A nanobody against the bacterial ribonuclease P protein component

The target is the protein component of bacterial ribonuclease P: MRRFSFTKADRILKRSDFLRLSKTGKSIHNRYFMISYCPGCYDSNRLGVTVSKRVGNAVTRNRIKRYVREHFRLNKHDLAGNWDINVIARRDAADIDSKETNKWLHNLYRRIETP

Our starting nanobody, numbered sequentially rather than by an antibody scheme, is: DVQLVESGGGLVQAGGSLRLSCAASGFTVEDDTLYWGRQAPGKGREWVSGIYGDGGSTAYASSVKGRFTISRDNAKNTLYLQMNNLKPEDTALYYCAKRDDSEKNIVLLSDLAYWGQGTQVTVSS

The predicted pose of the binder on its target:
């Protein structure tokens, strides 16, 4: 069960890494989320989560971040490759629950282009 | 019909080496994207390594990088995984996997269309 941890090593933390991902990565979206991703940028799968104030108050934003991190935590070892992924919540995600979060993040993960 | 058949597993002492083979039929390994995954008893699947159709670039999970090498032999239509400096935590059923040619975007191992039956690697201390 410890294989499902979410630690500092699983996170995109540096602003420069977010900027590089924005400039050189690919982007895809659905109604609820957008992701920016970069294949092979680092030796591990890493997650960034961006939820702007346009989506909701701090309680809403933190709830969405928790759902996104939980989804990544459960799926990171099943990802084929080493990916940096920044998940950006869209306005329509304001009232999303955990089940719908999993569904719509899986929808995006299945659309990541491999080299 | 796409088929993938793994071989080369076995019992080995820690620090030892094994080379796994994945014989392919129904497609050519040249310029295709192929993966090695593994599953330890009572655990979920874990991606180990990939070789990509973009000219053969390779990638490795951090737990195996520097110890494992993925390669292919186009003449034998076979994918390989050279495993050096094996550790007890490498003990698992190892399998090769491939996406369907129509689904270029699948990156989750559990969603891939084709897997082999696997070959057992057991690393004793």

Every structure and outcome here is a computed prediction that has not been checked by measurement.

1. The Thr33Val and Lys104Ser substitutions are predicted to reduce affinity for the target sharply. Binder Thr33 in CDR1 only grazes target Pro115, as Lys104 in CDR3 does target Thr114, yet the variant has no reliable pose. Such light contacts don't explain the loss, and we keep the starting design.

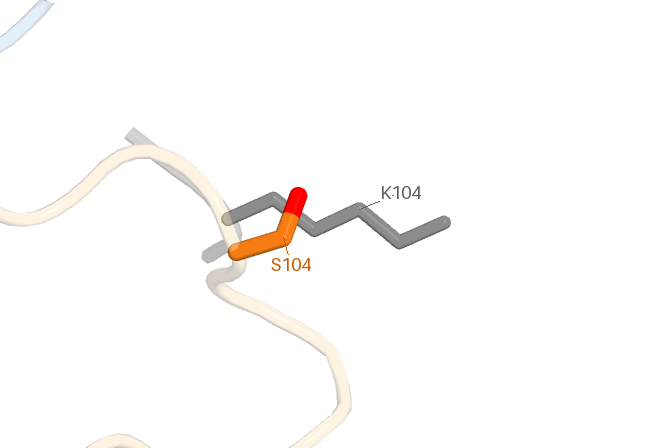
Lys104Ser, with the old side chain gray and the new one orange; target residues, blue when drawn, are out of range here. In every panel, a dashed line is a polar contact in that particular model; the text counts only contacts that most of the models share.

2. A note on Asn105Asp: predicted binding goes far down. In CDR3, Asn105 rests against target Arg111, Ile112 and Glu113, but with aspartate the binder cannot be placed with confidence. The shape hardly changes, so the new negative charge near Glu113 may be responsible.

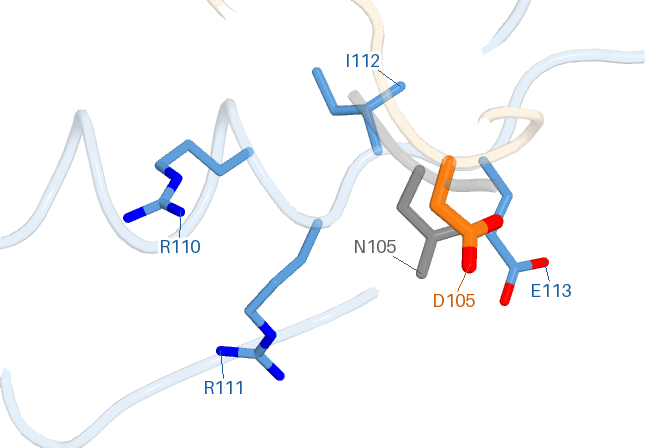
Asn105Asp beside target Arg110, Arg111, Ile112 and Glu113.

3. Once Glu30Ser is made, the binder is expected to grip about as tightly as the best design so far. Neither side chain at this CDR1 position keeps contact with the target, which probably makes the charge dispensable. We leave the mutation behind.

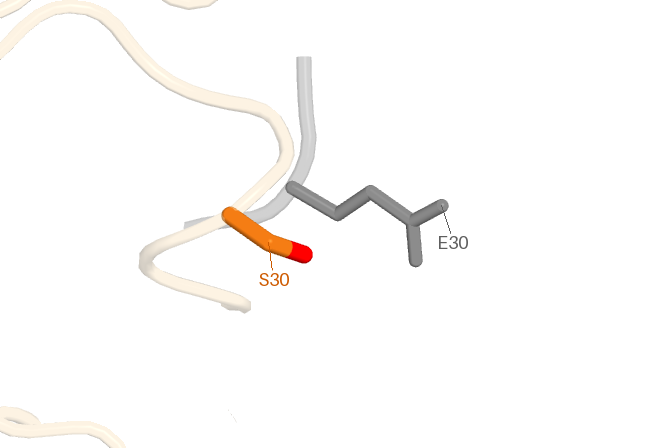
Glu30Ser, with no target residue near enough to draw.

4. The variant with Arg99Tyr and Ser110Ile is modelled to bind much less strongly than the best design so far. Both original CDR3 residues form hydrogen bonds, Arg99 with target Thr114 and Ser110 with target Asp78. Isoleucine has no hydroxyl to offer that carboxylate, but no dependable pose emerges, and either mutation could be at fault.

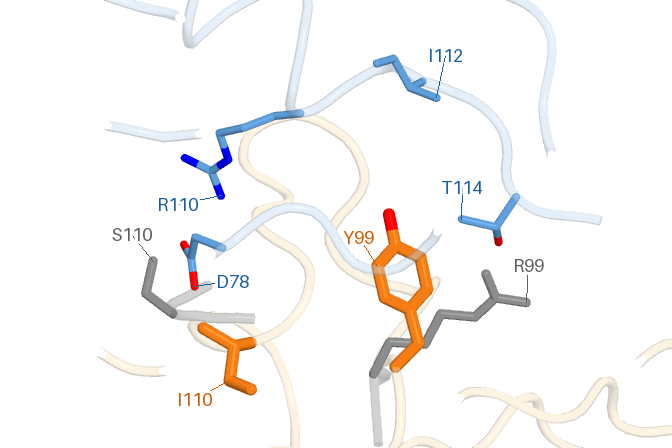
Arg99Tyr and Ser110Ile, laid onto the earlier pose, with target Asp78, Arg110, Ile112 and Thr114.

5. Next to the best design so far, the variant with Asp54Met and Asn105Glu is predicted to bind far worse. Asp54 in CDR2 ordinarily meets target Pro115, and binder Asn105 lies along target Arg111 to Glu113; where the replacements sit is uncertain. An acid at 105 again fits repulsion from Glu113, although methionine may contribute.

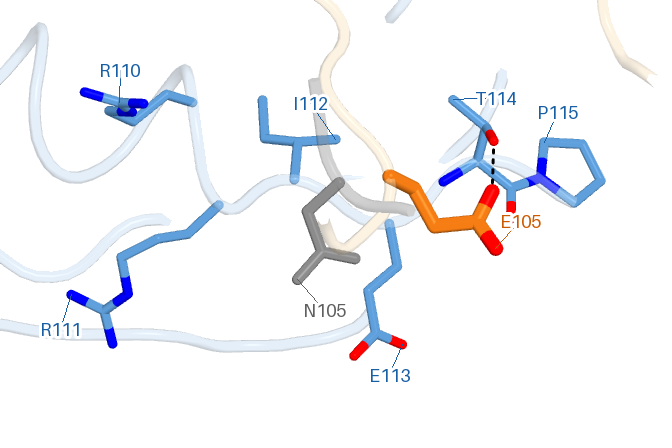
Asn105Glu alongside the target stretch from Arg110 to Pro115.

6. Introducing Thr33Met and Leu108Arg greatly decreases computed affinity. Binder Thr33 just brushes target Pro115, whereas Leu108 in CDR3 nestles against target Asp78, Leu79 and Tyr109. A charged arginine plausibly suits that partly hydrophobic patch poorly, but with paired mutations and no trustworthy pose we cannot assign the loss.

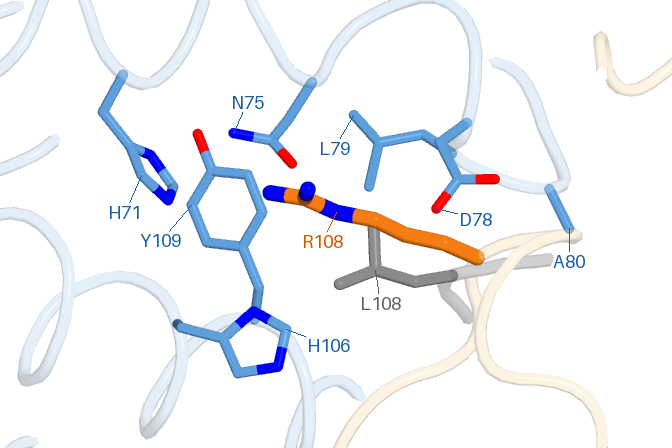
Leu108Arg, laid onto the earlier pose, near target Asp78, Leu79, His106 and Tyr109.

7. The Val107Tyr substitution is predicted to reduce affinity steeply. Val107 in CDR3 shares a backbone hydrogen bond with target Ala80 and fits against target Trp83, Ile112 and Thr114. The variant finds no convincing placement, suggesting that this pocket is too small for an aromatic ring.

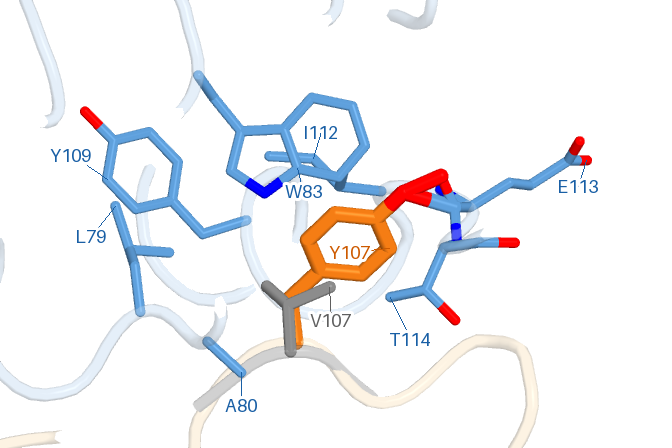
Val107Tyr among target Ala80, Trp83, Ile112 and Thr114.

8. With Lys104Thr and Asn105Ser, predicted binding goes down. The original CDR3 pair runs along target Arg111 to Thr114, while the new pair leaves the pose unresolved. Serine adds no charge, so asparagine's size or amide may matter too, unless the cost comes from losing Lys104.

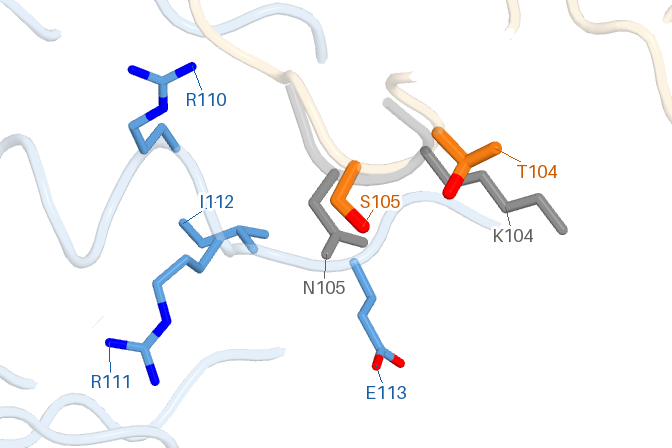
Lys104Thr and Asn105Ser beside target Arg110 to Glu113.

9. Once Val107Asp is made, the binder is expected to grip far more loosely than the best design so far. Valine's hydrophobic seat against target Trp83 and Ile112 would now have to hold a carboxylate, and no reliable pose results. Together with tyrosine, this suggests the position needs to be both compact and nonpolar.

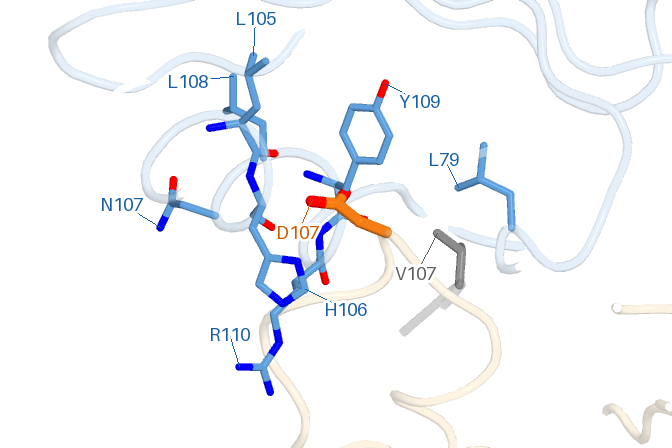
Val107Asp, laid onto the earlier pose, with target Leu79 and Leu105 to Arg110.

10. The Ala113Pro variant is modelled to bind about as strongly as the best design so far. This CDR3 position has no lasting target contact before or after, and the loop seems to tolerate proline, although binder Asp54 loses its packing against target Pro115. We stay with the starting design.

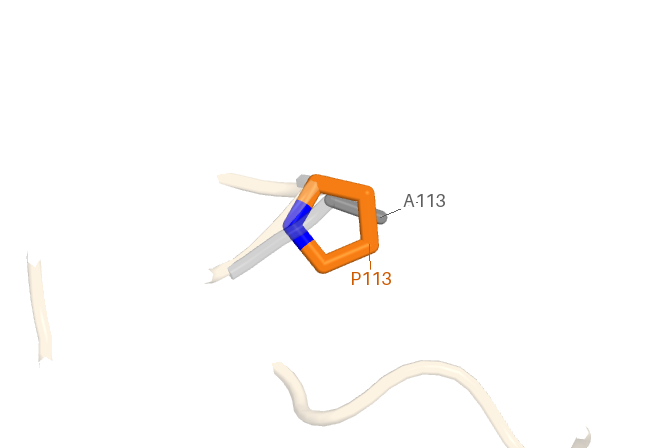
Ala113Pro, with no target residue close enough to show.

11. Next to the best design so far, the variant with Ile106Gly and Leu109Ile is predicted to bind better. In CDR3, Ile109 keeps leucine's backbone hydrogen bond to target Asp78 and adds further hydrogen bonding and packing there. Ile106 skims target Arg110 and Thr114; glycine also skims Ala80 and Ile112, and binder Tyr52 gains packing against Thr114. Glycine may let the loop settle closer, though we cannot divide the credit. We carry both mutations forward.

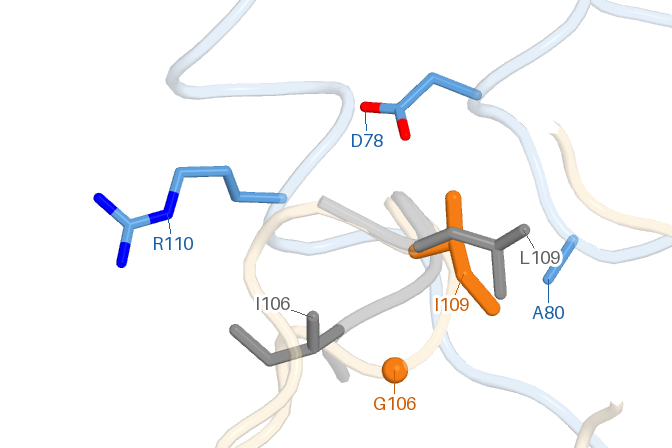
Ile106Gly and Leu109Ile with target Asp78, Ala80 and Arg110.

12. Introducing Tyr35Ile leaves computed affinity essentially unchanged. The CDR1 tyrosine leans on target Ala80, which the smaller isoleucine scarcely reaches. Binder Ile109 picks up packing against Ala80, perhaps compensating, while binder Tyr52 loses its packing against target Thr114. We keep Tyr35.

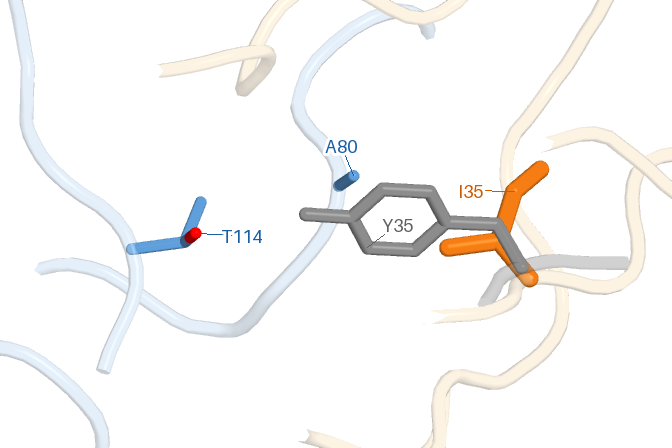
Tyr35Ile near target Ala80 and Thr114.

13. The Glu30Gly and Arg99Lys substitutions are predicted to be roughly neutral for affinity. Binder position 30 still has no steady contact, and Lys99 gives up arginine's hydrogen bond to target Thr114 without a lasting replacement. That bond seems to matter little in this setting. Neither mutation is adopted here.

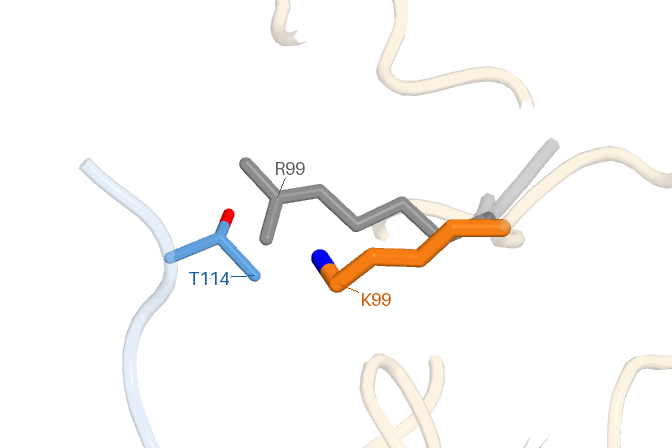
Arg99Lys near target Thr114.

14. A note on Gly106Val: predicted binding goes down. Valine keeps glycine's light contacts with target Arg110, Ile112 and Thr114, but not Ala80. Binder Tyr52 also loses its packing against Thr114, and binder Asp111 its hydrogen bond to target His106. A branched side chain may restrict the loop's shape, which would also fit the earlier gain when Ile106 is replaced.

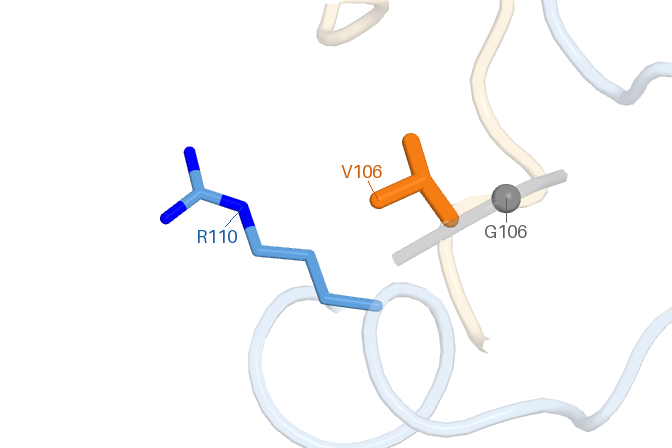
Gly106Val beside target Arg110.

15. Once Tyr52Trp and Asp111Leu are made, the binder is expected to grip more tightly than the best design so far. In CDR2, tryptophan retains tyrosine's contacts with target Thr114 and Pro115 and extends to Ala80 and Gly81. In CDR3, Leu111 trades a hydrogen bond to target His106 for glancing contact with His106 and Arg110. Binder Lys43, Trp47 and Leu108 lose packing against target Arg3, Asn82 and Leu79, respectively. The broader ring may outweigh these losses by bridging two target segments, but it is not tested alone. Both mutations go forward.

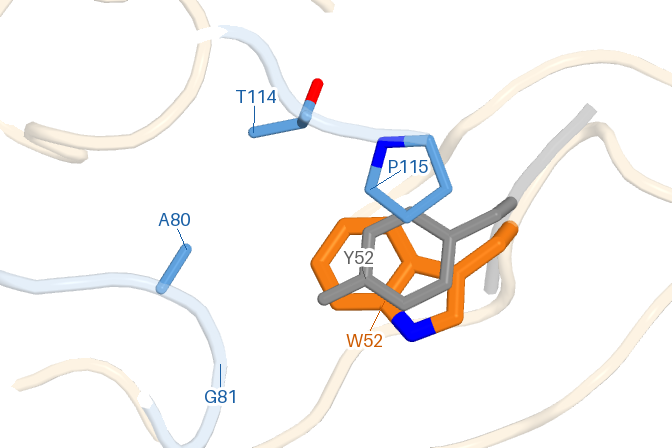
Tyr52Trp with target Ala80, Gly81, Thr114 and Pro115.

16. The Arg99Lys variant is modelled to bind more strongly than the best design so far. Lysine rests against target Thr114 where arginine forms a hydrogen bond, and binder Trp47 and Leu108 regain their packing against target Asn82 and Leu79. Since variant 13 shows no benefit, lysine's fit may depend on its surroundings, perhaps on Trp52, which also meets Thr114. We keep Lys99.

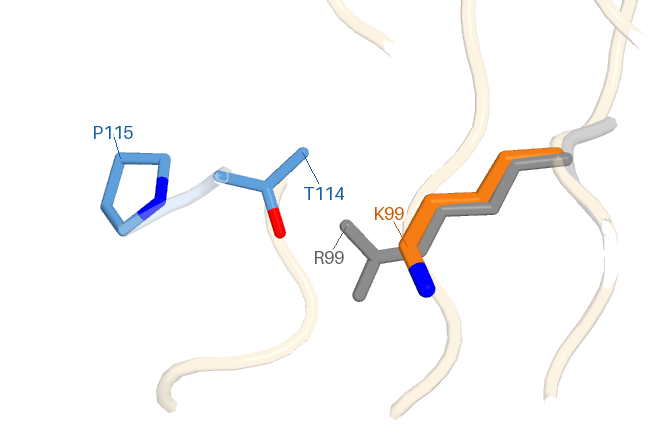
Arg99Lys beside target Thr114 and Pro115.

17. Next to the best design so far, the variant with Trp52Tyr and Lys99Arg is predicted to bind far worse. Binder position 52 lets go of target Ala80, Gly81 and Thr114, retaining only Pro115, and Arg99 merely grazes Thr114. A backbone hydrogen bond forms between binder Gly106 and target Arg110, while that between binder Ser62 and target Asp43 disappears. Leu111 is still present, so it evidently cannot sustain the gains without the Trp52 and Lys99 pair.

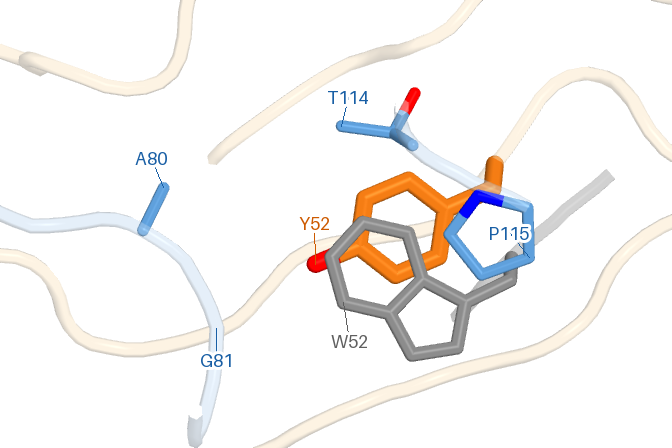
Trp52Tyr with target Ala80, Gly81, Thr114 and Pro115.

18. Introducing Leu108Phe decreases computed affinity. Phenylalanine keeps leucine's contacts with target Asp78, Leu79, Tyr109 and Arg110 and adds Asn75 and His106, but the binder's framework Gly44 loses its backbone hydrogen bond to target Arg3. The larger ring may shift the whole binder, so that extra local contact costs fit elsewhere.

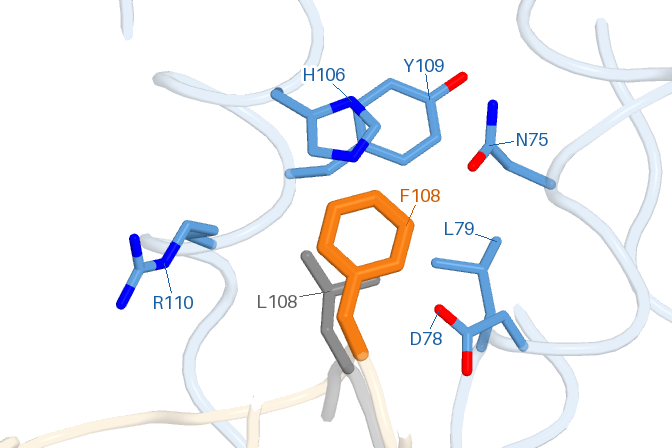
Leu108Phe among target Asn75, Asp78, Leu79, His106, Tyr109 and Arg110.

The best design overall is variant 16, carrying Tyr52Trp, Arg99Lys, Ile106Gly, Leu109Ile and Asp111Leu. It is predicted to bind far better than the start, with moderate confidence in its modelled interface.

Its sequence is: DVQLVESGGGLVQAGGSLRLSCAASGFTVEDDTLYWGRQAPGKGREWVSGIWGDGGSTAYASSVKGRFTISRDNAKNTLYLQMNNLKPEDTALYYCAKKDDSEKNGVLISLLAYWGQGTQVTVSS

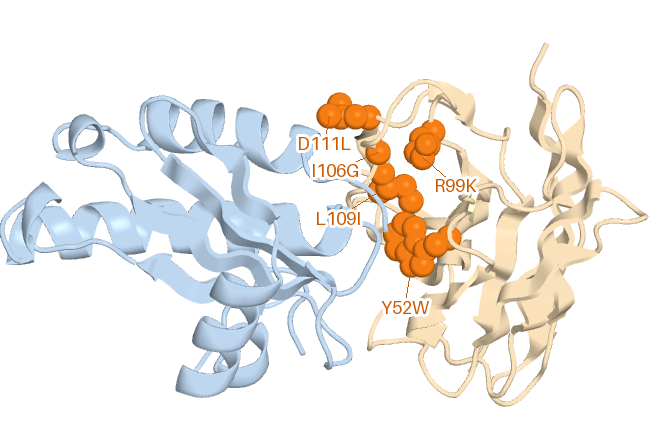
The whole final complex, with the target pale blue, the binder pale orange and the side chains that differ from the start as orange spheres.

So what does this target want? The predictions favor a binder that holds both the target's His77 to Trp83 segment and its C-terminal tail. In CDR3, they favor a compact, nonpolar Val107 against target Trp83 and Ile112, a medium-sized Leu108 against target Leu79 and Tyr109, a flexible Gly106 and a neutral Asn105. Binder Ile109 and Ser110 supply hydrogen bonds to target Asp78, and Lys104 lies along the tail, although none of these is tested alone. A broad tryptophan at binder position 52, with lysine at 99, best covers target Thr114 and its surroundings.

The binder's framework, never varied here, also takes part: Trp47 lies along target Leu79 to Asn82, and Glu46 and Lys65 form salt bridges with target Arg3 and Asp43.

In the binder, the predictions argue against acids at 105, branching at 106, bulk or negative charge at 107, and an aromatic ring, or possibly a charge, at 108. Positions 30, 35 and 113 tolerate the mutations tried, with no predicted gain.